# Side-chain swaps in a minibinder against a Halodesulfovibrio kinase

The target, 3-deoxy-D-manno-octulosonic acid kinase from Halodesulfovibrio (possibly one domain of it): MTCLKKEKNRSVYYDEEKKQYIKIFTPKFELKLKYWLHLRKYPGLNFAHIAKRLQNVGLNTPSITAAEKYKIVTQEIDAPTLEEYLDNTNDQTVESRLVELIASILNSGIIFFDFHYRNFLYKDKEIYVIDLEGYCDSVFVSRGRSGVLYRIEKHLGLQFRQEVEKRWTKTSLPLKLSDMFQKLRGIK

The starting minibinder, 87 residues long: MRRARRRLARRYARSFRRLARRRGLGNPFLQYRLARLVRKGAFKGYLDKDDPNSYRKFVEFLKERAPENYRAYRRYFEEFWEEIRRE

Predicted starting complex, target first:
Amino acid sequence: MTCLKKEKNRSVYYDEEKKQYIKIFTPKFELKLKYWLHLRKYPGLNFAHIAKRLQNVGLNTPSITAAEKYKIVTQEIDAPTLEEYLDNTNDQTVESRLVELIASILNSGIIFFDFHYRNFLYKDKEIYVIDLEGYCDSVFVSRGRSGVLYRIEKHLGLQFRQEVEKRWTKTSLPLKLSDMFQKLRGIK
Amino acid sequence: MRRARRRLARRYARSFRRLARRRGLGNPFLQYRLARLVRKGAFKGYLDKDDPNSYRKFVEFLKERAPENYRAYRRYFEEFWEEIRRE
């Protein structure tokens, strides 16, 4: 078993025999308290919950072999990231497909602030959604619709943001509340 | 140093996108994608006006990282660097 990454709040290991990734979450005490008080989903369980939701709308995710409060085990997807794929090919068809995919995620009420080419894999002409521990669907989000779109523009460019914005037609109460708070702070 | 290099990388990526647009590269997804290669190279220090070998290092980076995109769009990267050097 090989340690691929060791950070303050997260460790990633690779099991070469089983071809599995193991993520272990070690959050600071303040965040542990939020999990304990049920103000936020445990990271391993949230990963599995999001994966199921994405699969239910027809999207590709890693296969989950184990999910615990602070641990997630997934089967390896032997494929380049979308960033690597696009760097090494002159394929111009994938970005529009990614727009549709991101819009589908957002319209289902799932929020992510780090939509970036490296958070997707490309295998057999299919896009896979990875980095699921950062996705959220059930708590007050720190930024509303405008914040999500700003991050998309920052990471993927203005045209990408505009195409997602056209297709993101559904709203939710957490997004409405977050947008209201951001407008009130901007008025101050 | 790292903050200053990050700022330079963003500026160079923006300049590259403007040049690519001026030269008729009409696909905005492609403009952004190629500009990201400029951003990465600049952040790694391969686009340094004080290093006479910097563009050569950047070309080797492109050939290793994105050979198909380098081959197809080589002249955009060359013209971009010529503009930057004149500043």

The site combined an acidic stretch of the target, running from E83 and D87 through a loop to E95, with a neighbouring patch from H155 to F160. The binder's second helix presented R33, R36 and K40 to the acids and laid F29 and Y32 against the patch. From its fourth helix, N69 hydrogen-bonded to the target's backbone.

All structures and binding effects described here were computed, not measured. Each candidate was made from the best design so far and compared with it.

## R33H + L37E

The predicted effect of R33H + L37E was strongly negative. Binder R33 had rested against target L86, hydrogen-bonded to the D91 backbone and formed a salt bridge with E95, while binder L37 only grazed target D87. The candidate could not be placed reliably. Histidine is shorter than arginine and mostly neutral, and glutamate brought negative charge toward an acid, so either swap could have been responsible.

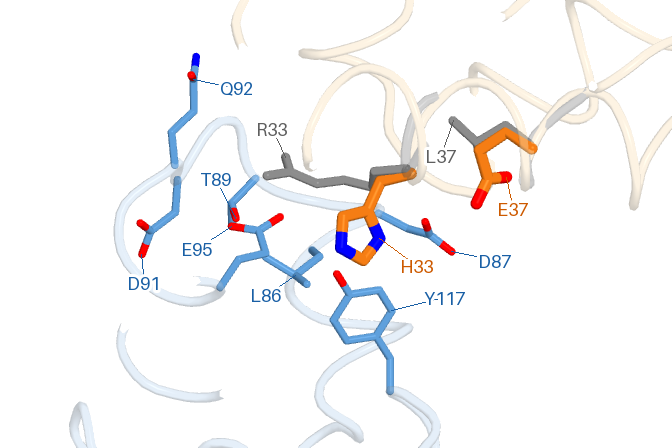
R33H + L37E overlaid on the earlier pose, with old side chains gray, new ones orange and target residues, including L86, D87, D91 and E95, blue. In every panel, a dashed line is a polar contact in that particular model; a bond that most other predictions lack is treated as absent in the text.

## G26E + P28G

With G26E + P28G, the modelled interaction got stronger, and both swaps were kept. P28, in the binder's second helix, had packed against target Q159; glycine made a backbone hydrogen bond to it instead. Binder F29 gained its own backbone bond to Q159 and new packing against target S96 and V99. Removing the proline ring may have let the helix settle differently, although loop position 26, with no lasting contact before or after, could have contributed indirectly.

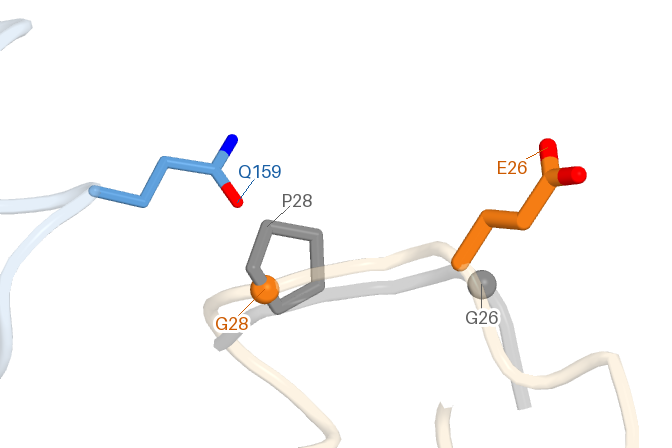
G26E + P28G, shown with target Q159.

## R33A + N69Q

R33A + N69Q was predicted to be very damaging. No dependable binding arrangement emerged. Alanine could not replace binder R33's salt bridge to target E95 or its bonds to the T89 and D91 backbone. Binder N69 had bonded to the backbone of target L86, D87 and T89, and glutamine, with the same amide on a longer arm, may have fitted that geometry poorly.

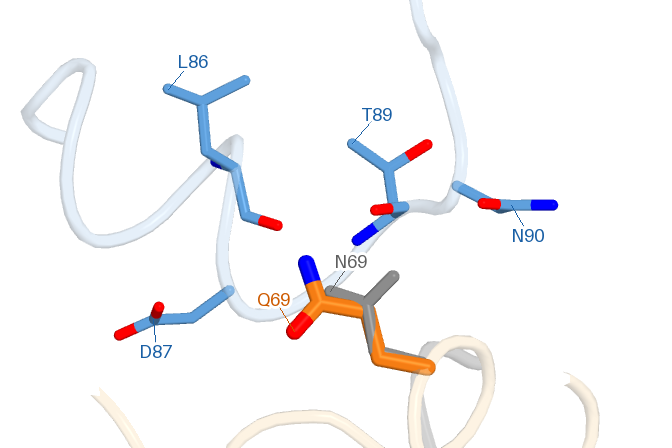
N69Q on the earlier pose, beside target L86, D87, T89 and N90.

## R33I + R36E

The candidate carrying R33I + R36E had a far weaker modelled interaction. Its position on the target was uncertain. Isoleucine offered none of binder R33's polar chemistry, and glutamate reversed the charge of binder R36, which had formed salt bridges with target E83 and D87. Lost attraction and new repulsion probably acted together.

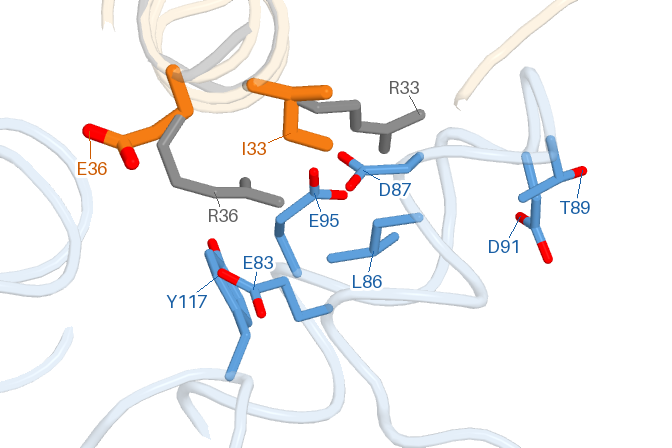
R33I + R36E on the earlier pose, near target E83, D87 and E95.

## Y32F + Y46K

Y32F + Y46K was expected to help and was carried forward. Binder Y32 had packed against target H155, L156 and G157 and hydrogen-bonded to the H155 backbone. Phenylalanine kept the packing without the bond, suggesting that the ring mattered more than its hydroxyl. Neither residue at binder loop position 46 held a steady contact, so the contacts alone did not explain the gain.

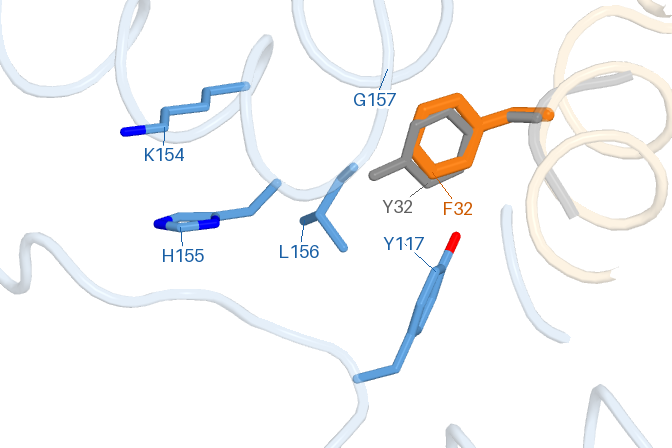
Y32F with target Y117, H155, L156 and G157.

## R33H + P67N

Pairing R33H with P67N was predicted to be highly harmful. The complex became too uncertain to read new contacts from. P67, in the binder's fourth helix, had merely brushed target N88, whereas binder R33 had engaged target L86, T89, D91 and E95. That made the arginine the likelier loss, though proline may have helped to shape the helix.

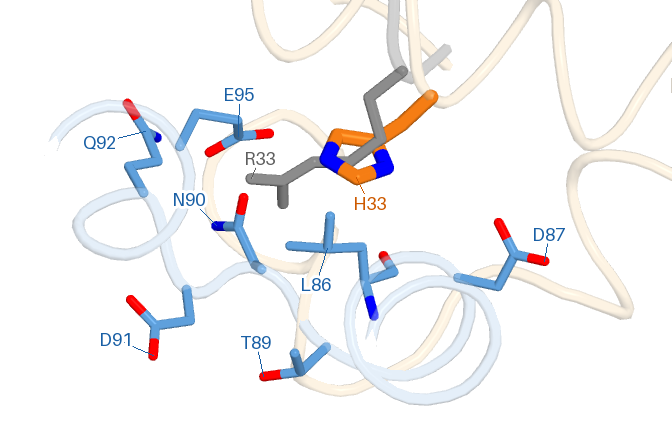
R33H superimposed on the earlier pose, with target L86, T89, D91 and E95.

## F32Q + K40S + E68M

Together, F32Q + K40S + E68M were expected to hurt badly. They left no trustworthy pose. The binder gave up the ring that lay against target H155 to G157, the lysine that paired with target E83 and D87, and the glutamate that touched target T89 and bonded to the N90 backbone. With such separate regions altered, no single swap could be blamed.

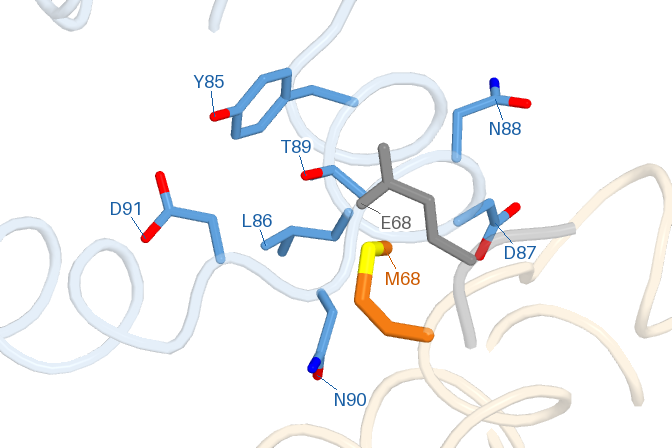
E68M on the earlier pose, alongside target residues Y85 to D91.

## R65K + N69L

For R65K + N69L, the predicted effect was sharply negative. The binder found no reliable placement. Lysine preserved the charge of R65, which had reached from the binder's third helix to target D87. Leucine resembles asparagine in size, but its side chain cannot hydrogen-bond, so losing binder N69's hold on the target backbone was a plausible cause.

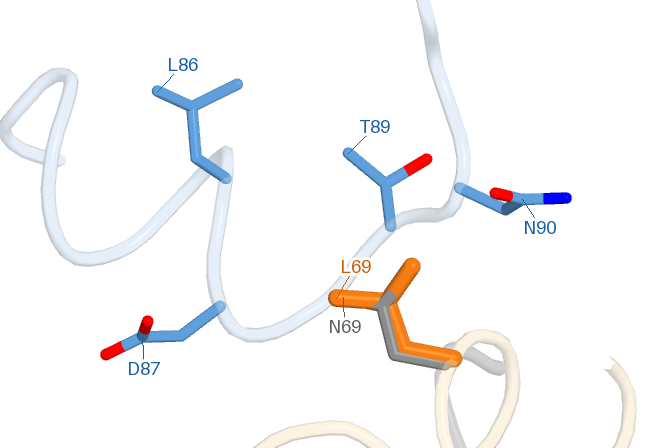
N69L set onto the earlier pose, with target L86, D87, T89 and N90.

## G28L + E68Y

The modelled interaction got much weaker with G28L + E68Y. Binder G28 had bonded through its backbone to target Q159, and binder E68 had met target T89 and N90. Both replacements were bulkier and might have crowded those sites, but without a credible pose the cause remained open.

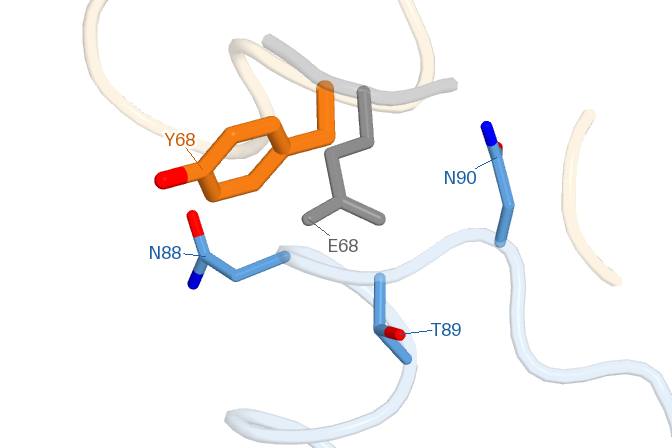
E68Y beside target N88, T89 and N90.

## N27D + A66K

N27D + A66K, both in binder loops, was predicted to be severely damaging. Binder N27 had only skimmed target Q92 and Q159, and binder A66 had done the same at target D87 and N88. Such light contacts did not explain why the candidate lacked a convincing pose. Adding a positive charge near target D87 was evidently no guarantee of improvement.

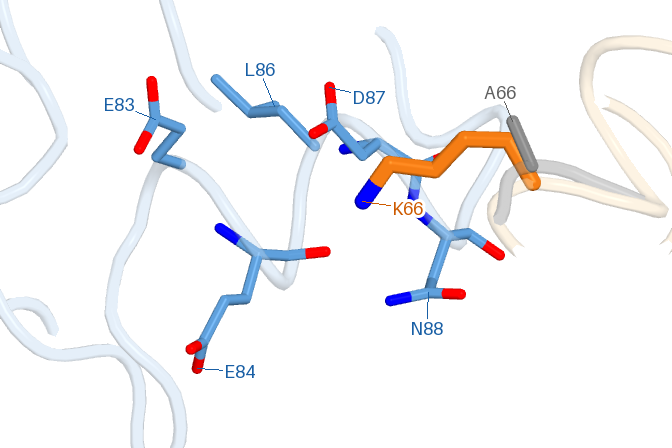
A66K on the earlier pose, near target E83, E84, D87 and N88.

## P67M + N69G

A large negative effect was predicted for P67M + N69G. The bound arrangement was again unresolved. Binder P67 had little contact to lose at target N88, but glycine removed the amide with which binder N69 had engaged the target backbone. Giving up a proline and adding a glycine may also have loosened the binder's fourth helix.

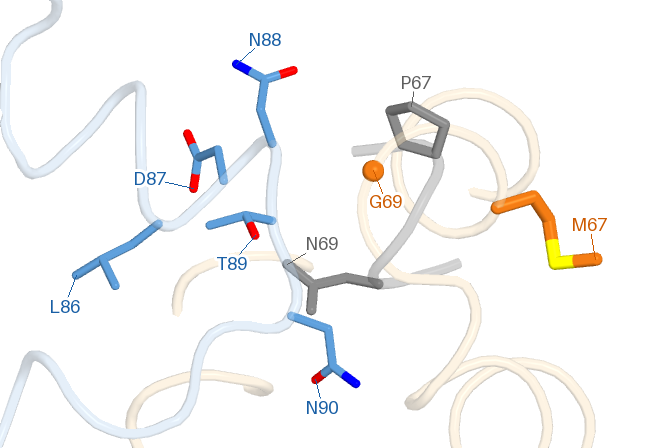
P67M + N69G overlaid on the earlier pose, with target residues L86 to N90.

## R33Y + L37W

R33Y + L37W was expected to hurt and was not kept. Binder Y33 still packed against target L86 and found hydrogen bonds to L86 and D87, but it lacked arginine's links to target T89, D91 and E95. Binder W37 lay against D87 as leucine had. Elsewhere, binder K40 and R65 lost their salt bridges to target D87, and binder E68 its bond to the target's N90 backbone. The new rings apparently fitted at their neighbours' expense.

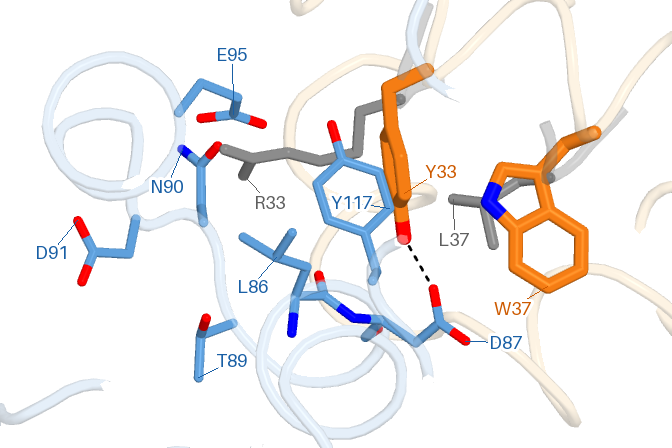
R33Y + L37W with target L86, D87, T89, D91 and E95.

## R17E + N53D + Y73H

R17E + N53D + Y73H was predicted to be advantageous, and this candidate became the best design so far. In the binder's fourth helix, Y73 had hydrogen-bonded to target N90 and Q92 and packed against N90; the smaller histidine retained a bond to N90. Binder positions 17, in the first helix, and 53, in a loop, made no stable target contact either way. The contacts offered no clear reason for the improvement, which might have arisen within the binder itself.

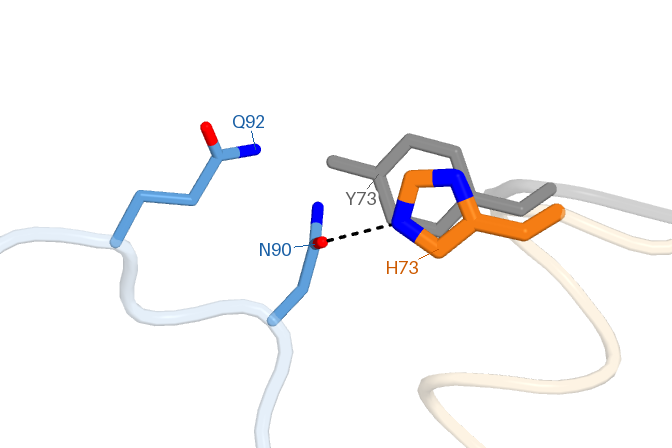
Y73H beside target N90 and Q92.

## G28T + A66Y

The predicted effect of G28T + A66Y was positive, so both swaps were retained. Where the binder's alanine had scarcely reached target D87 and N88, tyrosine packed against D87, plausibly filling space beside the loop. Binder T28 packed against target Q159, while the backbone bonds to Q159 from binder positions 28 and 29 disappeared. Binder R36 also gained a salt bridge with target E83. Either swap could have supplied the benefit.

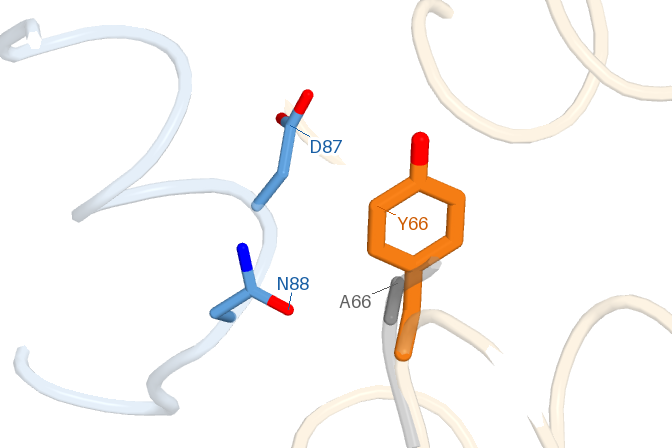
A66Y with target D87 and N88.

## Y66A + I84L

Y66A + I84L made the modelled interaction far weaker. Restoring alanine reduced the packing on target D87 to a light touch, and binder position 84, in the fourth helix, had no persistent contact in either form. Binder N69 lost its bond to the target's T89 backbone, and binder A72 its packing on target N90. New contacts from binder F29 to target Q159 and binder P67 to target N88 did not compensate. The tyrosine may therefore have helped to seat the fourth helix.

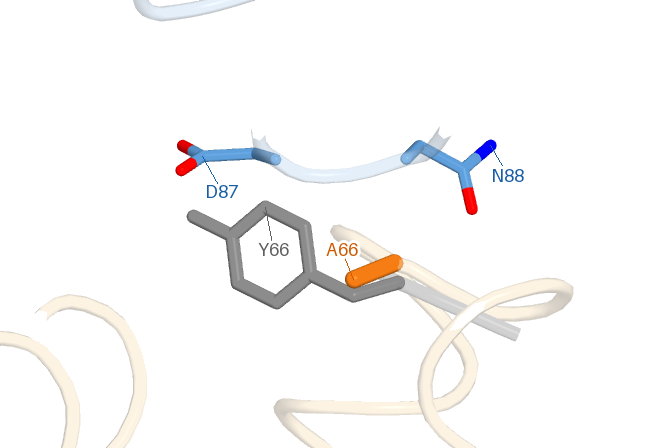
Y66A beside target D87 and N88.

## Q31R + Y66A

Q31R + Y66A was predicted to be very harmful. Binder position 31 held no steady contact before or after, and A66 again hardly met target D87 and N88. Packing was also lost between binder F32 and target H155, binder R36 and target E83, and binder E68 and target T89. Y66A had now fared badly with two different non-contacting partners, which pointed to the tyrosine's importance without strictly isolating it.

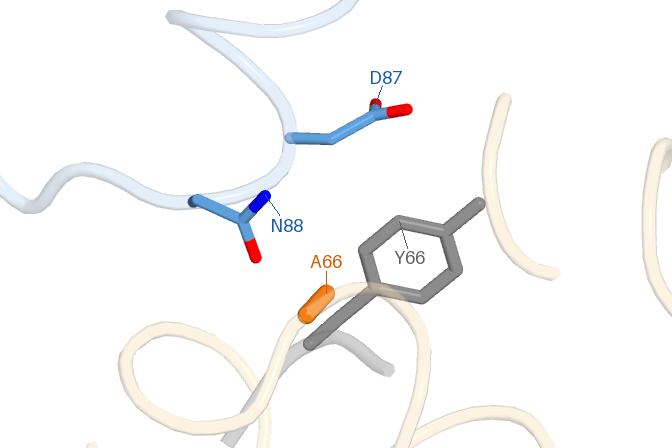
Target D87 and N88 around the Y66A swap.

## F32S + R36K + R65K

F32S + R36K + R65K was expected to hurt greatly. No well-defined complex remained. Serine removed the binder ring that had covered target Y117, H155, L156 and G157. Binder R36 had packed against target E83 and Y117 and paired with E83 and D87, and lysine kept its charge without its broad, flat end group. Binder R65 by then only grazed target N88, making the other swaps likelier causes.

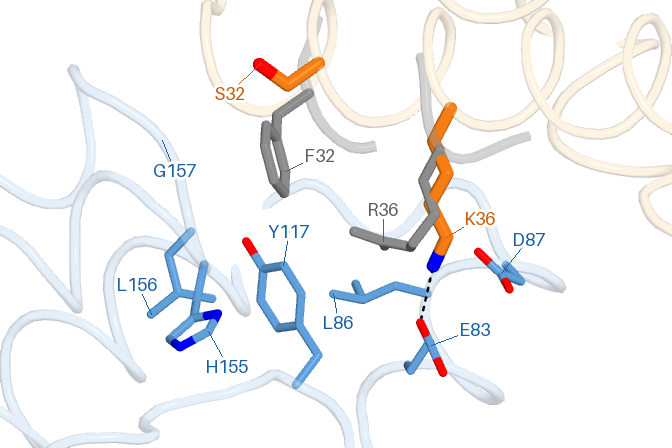
F32S + R36K on the earlier pose, with target E83, D87, Y117 and H155 to G157.

## G26E + P28T + Y32F + Y46K + R17E + N53D + Y73H + A66Y

The best design overall was the candidate produced by G28T + A66Y. It carried all the retained swaps and was predicted to bind far better than the starting design.

Its sequence: MRRARRRLARRYARSFERLARRRGLENTFLQFRLARLVRKGAFKGKLDKDDPDSYRKFVEFLKERYPENYRAHRRYFEEFWEEIRRE

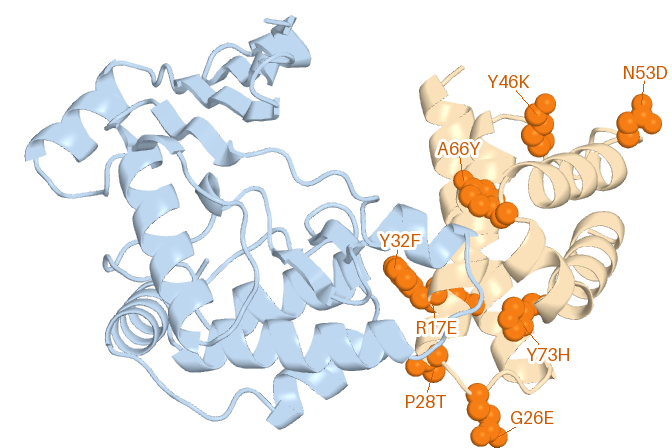
The whole final complex, with the target pale blue, the binder pale orange and side chains that differ from the start as orange spheres.

## What the target wants from a binder

The predictions favoured a second helix that combined positive charge with aromatic packing. Binder R33 reached target E95 and the nearby loop backbone, while binder R36 and K40 met target E83 and D87. Binder F29 covered target E95, S96, V99, Q159 and F160, and binder F32 covered target Y117 and H155 to G157 with no apparent need for a hydroxyl. Glycine and then threonine at binder position 28 each accompanied an improvement.

Around the binder's fourth helix, the predictions favoured tyrosine at 66 against target D87, asparagine at 69 for the target backbone, and E68, A72 and H73 along the target loop at T89 and N90.

They argued most consistently against replacing binder R33 or N69, or returning Y66 to alanine. Exchanging the binder's F32 ring for a polar side chain, or placing acids at 36 or 37 opposite target D87, also accompanied large predicted losses. Because every candidate combined swaps, these preferences rested on recurring patterns rather than on tests of single residues.